A leucine on one helix of the target, the folate-pathway enzyme 2-amino-4-hydroxy-6-hydroxymethyldihydropteridine diphosphokinase from Gordonia, lies in the middle of the site covered by an 89-residue minibinder. All structures and binding effects described here are model predictions, and experiments might show otherwise.

Target sequence: MSASVVVERDPPTAPPAGTRLVVAVGSNAAPSVLRRKLGHLDPAGVLHLTPVRVANITVGHSAHVAARGYVPAAPVHTGHGSLEAVAAWLSPRQTEALDLTEPNYDRRTVNTHDHPLILGEPRLPADGPASPDEFDIYVSRHGVLADPSAGTPLPFGSQAGVFGWLARHLGDPDLHGSAAEVCARLAIADHATRVTGLIRAAGLSRSAWPVNARGVVA

Starting binder sequence: MKGVKFEIEREDDKKEDFTVIVVSTYYKGELVLVTRYEYHKGEADLLKEYKEPFSKLSAELKEKIVSKAFKLIKKKVKEFWRELDEAAQ

Here is the predicted structure of the unmutated complex.
Amino acid sequence: MSASVVVERDPPTAPPAGTRLVVAVGSNAAPSVLRRKLGHLDPAGVLHLTPVRVANITVGHSAHVAARGYVPAAPVHTGHGSLEAVAAWLSPRQTEALDLTEPNYDRRTVNTHDHPLILGEPRLPADGPASPDEFDIYVSRHGVLADPSAGTPLPFGSQAGVFGWLARHLGDPDLHGSAAEVCARLAIADHATRVTGLIRAAGLSRSAWPVNARGVVA
Amino acid sequence: MKGVKFEIEREDDKKEDFTVIVVSTYYKGELVLVTRYEYHKGEADLLKEYKEPFSKLSAELKEKIVSKAFKLIKKKVKEFWRELDEAAQ
Repeated sequence: MSASVVVERDPPTAPPAGTRLVVAVGSNAAPSVLRRKLGHLDPAGVLHLTPVRVANITVGHSAHVAARGYVPAAPVHTGHGSLEAVAAWLSPRQTEALDLTEPNYDRRTVNTHDHPLILGEPRLPADGPASPDEFDIYVSRHGVLADPSAGTPLPFGSQAGVFGWLARHLGDPDLHGSAAEVCARLAIADHATRVTGLIRAAGLSRSAWPVNARGVVA
Repeated sequence: MKGVKFEIEREDDKKEDFTVIVVSTYYKGELVLVTRYEYHKGEADLLKEYKEPFSKLSAELKEKIVSKAFKLIKKKVKEFWRELDEAAQ
């Protein structure tokens, strides 16, 4: 029998000392998902959620098929655009627990010099923490979908669009039909895992985050 | 921790790509906490079940138990991830 979860629902107070801002893309942006994953770590725990806008990050598709048959969103480092997302102020223990629930993603620390960040509503109190110098974001271990011959990753779009794109590049019969039919088909047996393998074998991905200029170019 | 015992179990269903890791914590023979990791086809959850005797423990003992159980399950999950990575190569 699961323990009760307490979640902050009113304008936020300052987050506890020692927390870090973790920007979510995809399912972790939903408060109910974060409550399910994290609420049991501290019976009296409070989740401090805030909307954010982050520069120079866009959204692509992770180069994998999730267990439920869809192709998830994933952040992409760019020199333009912005990401509107939900972020949470998490303790180290909460962050480590969230990491354990994300086998397909790596948590990466990025700086707000390269990725200017605006905290949105609800507003922080005037005497609350300043905007952070860094934040964490989950980057796909699979990379993001990209045509090997194209210069840019496939932009985030509908499941119908991404399944059409995959069908054209892979030729796999499980990818034909309406988006709902394809999702349902990929969600059973080992189809999601098999198609993820086909994406990798066909070279249909690229790194979402290039290595910095100090040592290695992606 | 005097009087505390941790038991670790893991069950795999390779056909379904399903793995469960459980750390059960006992105090003086009574089950007080179950810490559970569930993995299925690339999706994972971490869950805790606080049993009724847990509420009777001191705040200090509660924290030590939760911290140790988390460290144990984290270690097992990392071992499991290494197995996944090796199988994918």

That leucine, L100, initially meets binder Y37 from strand 3 and F70, V77 and W81 from helix 2. Binder strand 4 runs past target R36, H40, L41 and P43. Each round makes substitutions in the best binder so far, called the template, and is judged against it.

## Round 1: Y37F/G42T

Following Y37F/G42T, the complex is predicted to be less stable. Binder Y37 loses the hydroxyl that hydrogen-bonds to the backbone of target L100, and threonine replaces a loop glycine whose backbone bonds to target N104. The variant cannot be placed reliably, so the missing hydroxyl and a more restricted loop both remain possible causes. The template is unchanged.

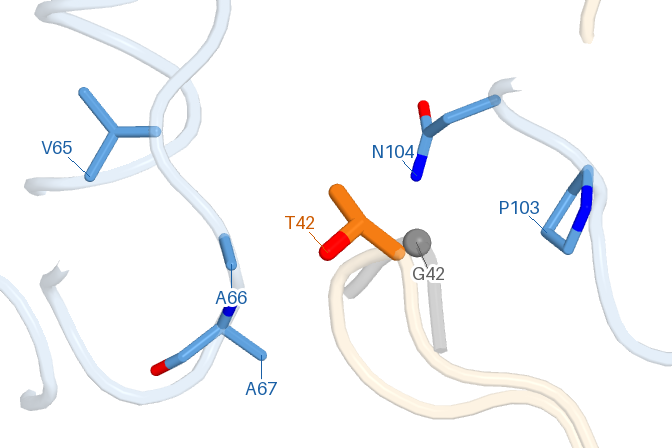
G42T, with the variant laid onto the earlier design's pose, shows the old residue in gray, the new in orange and target V65, A66, A67, P103 and N104 in blue. Dashes in these pictures mark polar contacts in a single prediction; the text goes by what most predictions agree on, which may be fewer bonds.

## Round 2: K48S/S55K

In the K48S/S55K variant, the modelled interaction is greatly strengthened. On strand 4, K48 lies against target H40 and L41, whereas serine touches only H40. Position 55, on helix 1, has no lasting target contact before or after. Binder F70 gains target R93, while K41 loses its contacts and E43 its salt bridge to target R68.

A small, neutral residue may fit better beside H40, although neither substitution is tested alone. Both enter the template.

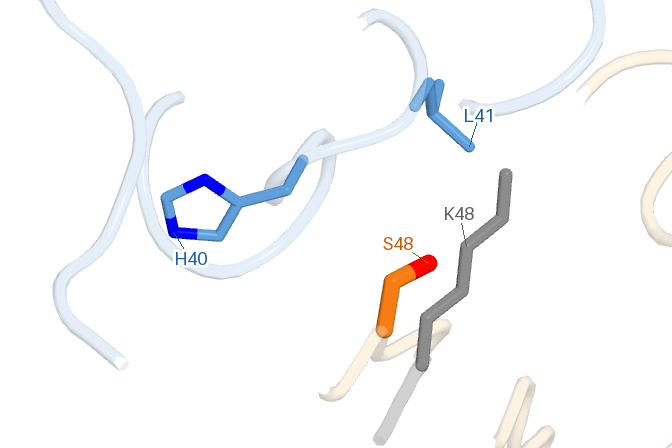
K48S is shown with target H40 and L41.

## Round 3: L46W/F70Q

Should L46W/F70Q be made, recognition of the target is expected to deteriorate. On strand 4, tryptophan extends the leucine's contact with target A97 to H40, L100 and T101, and bonds to the A97 backbone. Glutamine gives up the phenylalanine's contacts with target R93, E96, A97 and L100, instead bonding to H40 and touching L41. The new contacts may not repay the loss of the ring, and the pair is dropped.

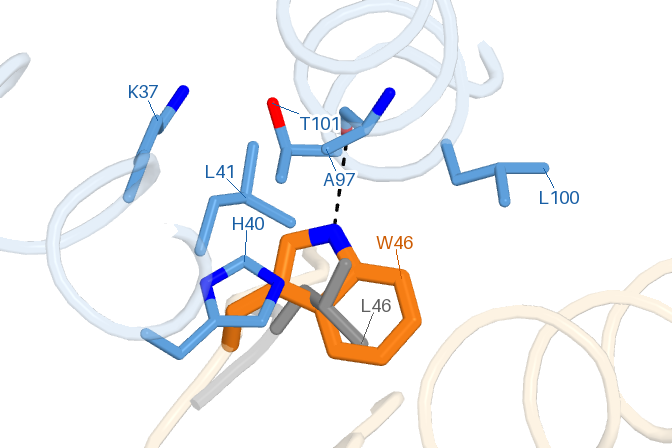
L46W is shown among target K37, H40, L41, A97, L100 and T101.

## Round 4: F70I

Following F70I, the computed complex is less stable. Isoleucine reaches target L41 but keeps only E96 of the ring's partners. Along helix 2, binder K74 loses its salt bridge to E96, and W81 parts from target L100. A branched side chain seems to cover the target helix less well than a flat ring, and F70 stays.

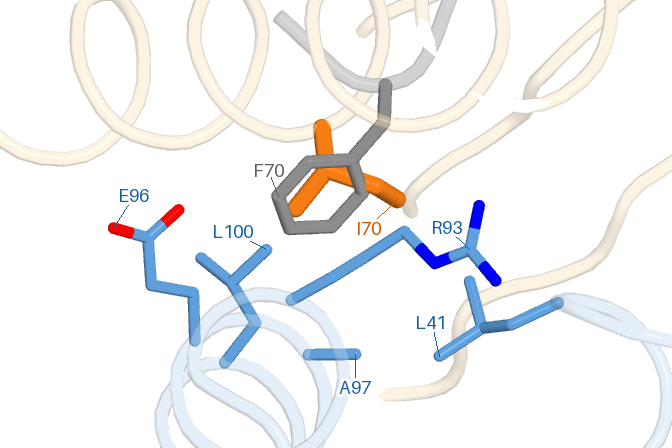
F70I is shown with target L41, R93, E96, A97 and L100.

## Round 5: L47W

In the L47W variant, the predicted interaction is strengthened. The strand 4 leucine only grazes target R36, whereas tryptophan rests against H40. Binder K41 also regains a hydrogen bond to the backbone of target A189, and binder Y50 regains contact with P43. The broad indole plausibly gives the histidine ring a good packing surface. W47 joins the template.

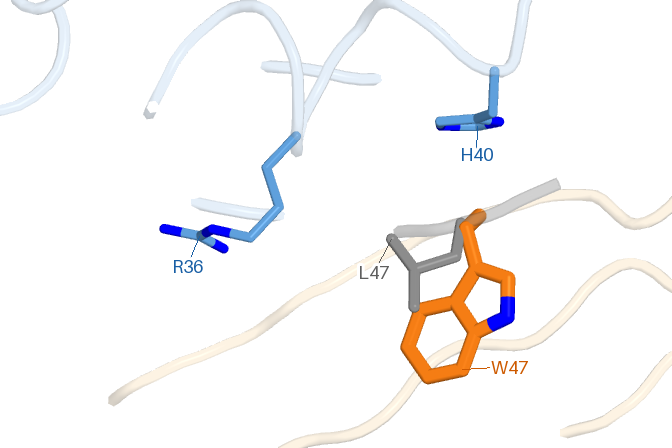
L47W is shown with target R36 and H40.

## Round 6: V77I

With V77I, recognition of the target is expected to deteriorate. Both side chains touch target L100 from helix 2, but in the variant binder Y37 no longer packs against that leucine. The extra carbon may disturb a closely fitted cluster. The template keeps V77.

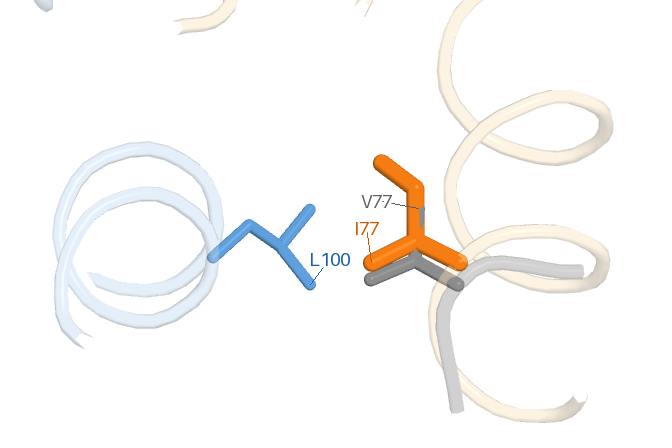
V77I is shown beside target L100.

## Round 7: F70L/K74M

Following F70L/K74M, the complex is modelled as less stable. Leucine retains only target R93 of the phenylalanine's contacts. Methionine lies against target E96 and L100 but cannot form the lysine's salt bridge, and binder Y37 loses its hydrogen bond. Reduced coverage at position 70 would agree with round 4, though either substitution could contribute. Neither is kept.

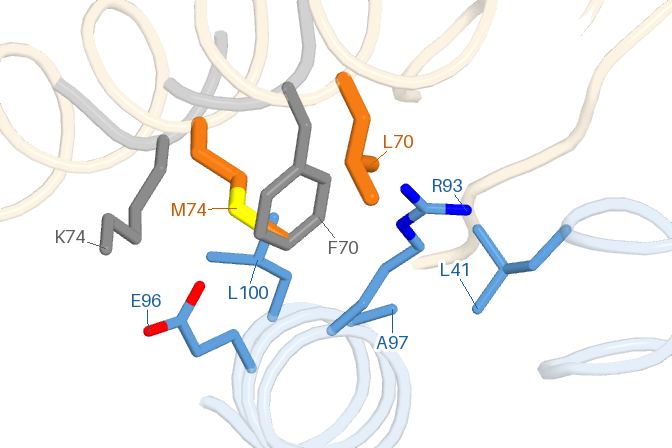
F70L/K74M is shown with target L41, R93, E96, A97 and L100.

## Round 8: F70R

In the F70R variant, the computed interaction is greatly weakened. The ring's packing along the target helix from R93 to L100 is removed, and no dependable binding arrangement emerges. A positive charge is probably ill suited to this partly nonpolar patch next to a target arginine. The template stands.

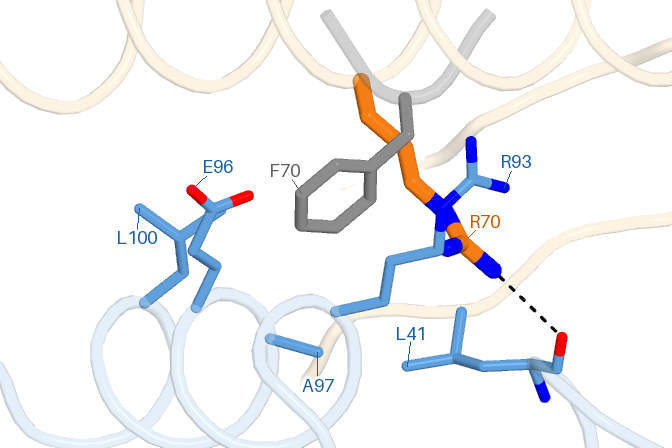
F70R is shown with target L41, R93, E96, A97 and L100.

## Round 9: W81Q

Should W81Q be made, recognition is predicted to deteriorate. The helix 2 tryptophan spans target D99, L100 and P103, while glutamine merely brushes L100. Binder Y37 also loses its bond to the L100 backbone, and binder Y39 its contact with P103, suggesting that the indole helps seat its neighbors. W81 is retained.

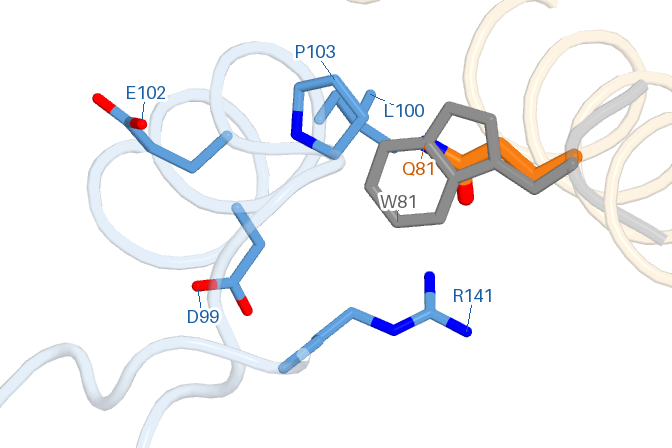
W81Q is shown with target D99, L100, E102, P103 and R141.

## Round 10: D45Y/F70A

Following D45Y/F70A, the predicted complex is far less stable. Tyrosine removes the strand 4 salt bridge to target R36, alanine removes the ring from helix 2, and neither new residue holds a contact. Binder Y37 loses its hydrogen bond and Y50 leaves target P43. Losing two separate anchors may account for the size of the drop, and the pair is discarded.

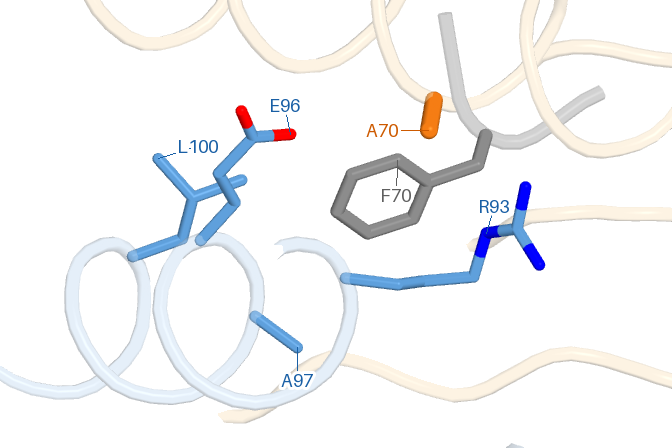
F70A is shown with target R93, E96, A97 and L100.

## Round 11: G42H/K74H

In the G42H/K74H variant, the modelled interaction is strengthened. In the binder loop, H42 preserves the backbone bond to target N104. On helix 2, H74 lies against target E96 and L100 without the lysine's salt bridge. Binder L46 gains packing with target H40, while L100 loses its hydrogen bond from binder Y37 and its contact with F70. These exchanges do not clearly explain the gain. Both histidines are carried forward.

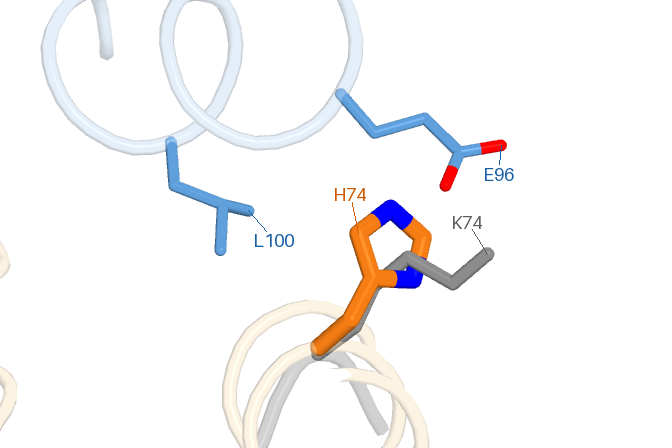
K74H is shown with target E96 and L100.

## Round 12: H74K

Should H74K be made, recognition is expected to deteriorate sharply. Lysine keeps both target partners, E96 and L100, and restores the salt bridge. Binder F70 regains L100, while W81 loses target D99. The contacts offer little reason for so large a loss, but this reversal points to H74 rather than H42 as the source of the previous gain. H74 stays.

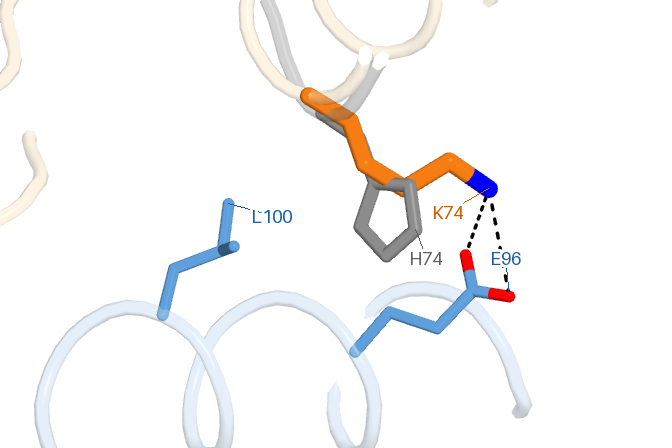
H74K is shown with target E96 and L100.

## Round 13: Y50F

Following Y50F, the computed complex is far less stable. The strand 4 tyrosine touches target M1 and P43 and hydrogen-bonds to the H40 backbone. Phenylalanine lies against H40 and P43 without that bond, and binder S48 also loses a hydrogen bond to H40. The hydroxyl appears to support a polar network around the target histidine, and Y50 is retained.

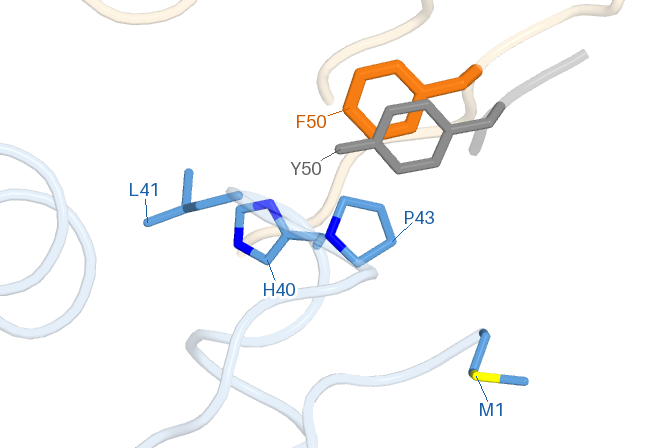
Y50F is shown with target M1, H40, L41 and P43.

## Round 14: V66I/H74K

In the V66I/H74K variant, the predicted interaction is roughly preserved. Position 66, on helix 2, only skims target L41 and R93, with isoleucine also brushing P43, and K74 again forms its salt bridge to target E96. Binder Y37 recovers its hydrogen bond, and binder K55 and F70 reach target M1 and L41, respectively. Binder Y39, W81 and D85 lose their respective links to target P103, D99 and R141.

Set beside round 12, this suggests that I66 offsets the cost of lysine, though its own faint contacts do not show how. The template is unchanged.

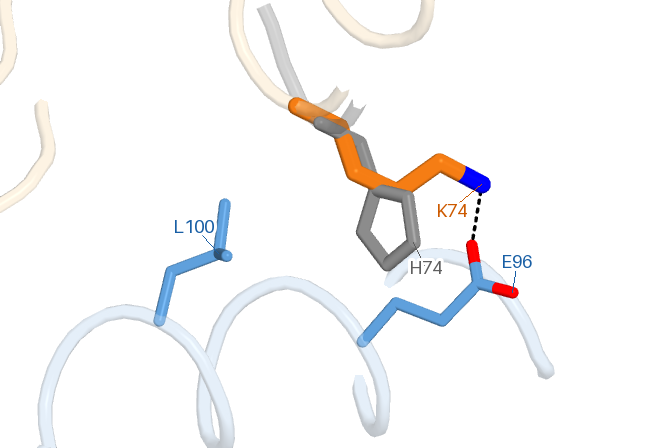
H74K is shown beside target E96 and L100.

## Round 15: Y39G/E63S

With Y39G/E63S, recognition is expected to deteriorate severely. Glycine removes the strand 3 ring that meets target P103, and serine removes the helix 2 charge that pairs with target R93. Glycine may also loosen the strand. The variant has no reliable position on the target, the two effects cannot be separated, and neither substitution is kept.

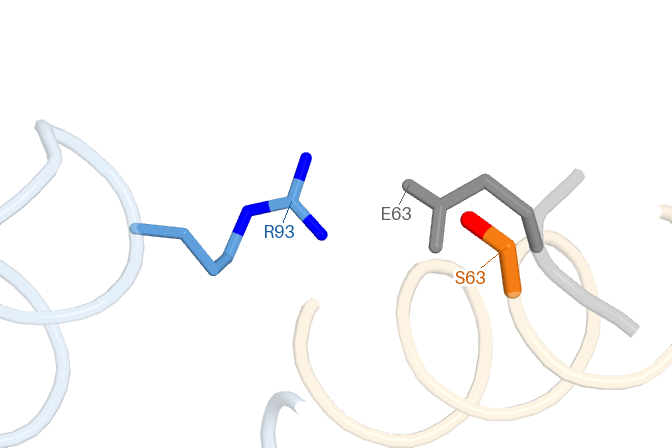
E63S is shown with target R93.

## Round 16: L46Y/S48Y

Following L46Y/S48Y, the modelled complex is far less stable. In the template, both strand 4 residues touch target H40 and bond to it through their backbones. S48 adds a side-chain hydrogen bond, and L46 reaches target A97. Two tyrosines may crowd this close approach, but the variant's placement is too uncertain to confirm it. The pair is dropped.

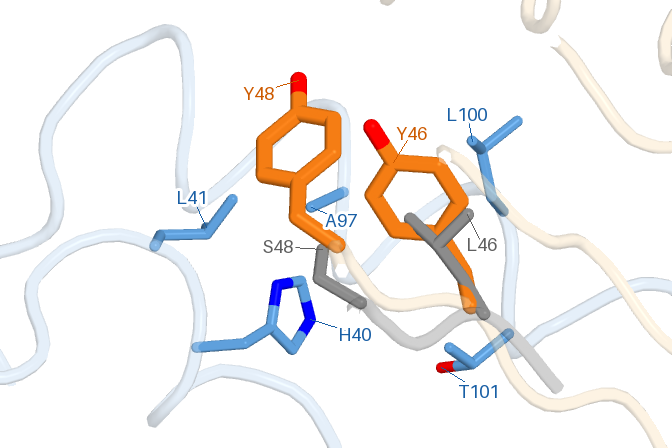
L46Y/S48Y is shown with target H40, L41, A97, L100 and T101.

## Final design and target preferences

The best design is the round 11 template, which carries G42H/L47W/K48S/S55K/K74H and is predicted to bind far better than the start, with a confidently modelled interface.

Final binder sequence: MKGVKFEIEREDDKKEDFTVIVVSTYYKGELVLVTRYEYHKHEADLWSEYKEPFKKLSAELKEKIVSKAFKLIHKKVKEFWRELDEAAQ

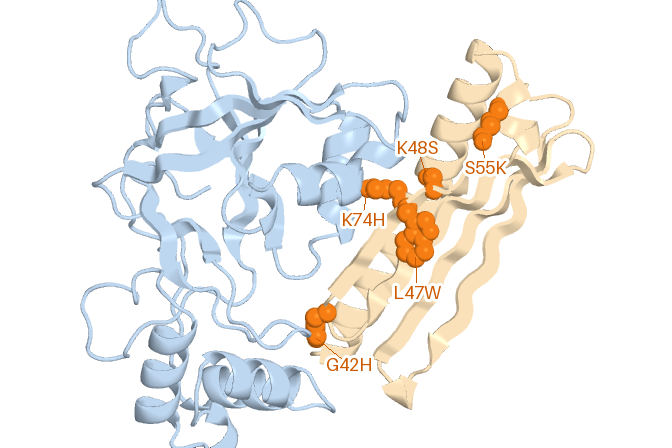
The whole final complex shows the target in pale blue and the binder in pale orange, with side chains that differ from the start as orange spheres.

Along the target stretch from R93 to P103, the predictions favor rings and closely fitted nonpolar side chains: binder F70 and W81, valine over isoleucine at 77, and histidine over lysine at 74, at least while position 66 is valine. Around target H40, they favor tryptophan at binder position 47 and a hydroxyl-bearing tyrosine at 50. Leucine at 46 and a small polar residue at 48 also appear suitable, although that evidence comes from paired substitutions. The same caution applies to keeping binder Y37 and Y39, and the acidic D45 and E63 that pair with target R36 and R93.

The predictions disfavor replacing the ring at 70 with an aliphatic or, especially, a positively charged side chain, trading the indole at 81 for a smaller polar group, removing the hydroxyl at 50 and, probably, adding bulk at 46 and 48. They favor close packing around target L100 and intact hydrogen bonds to H40 over simply adding contacts or salt bridges.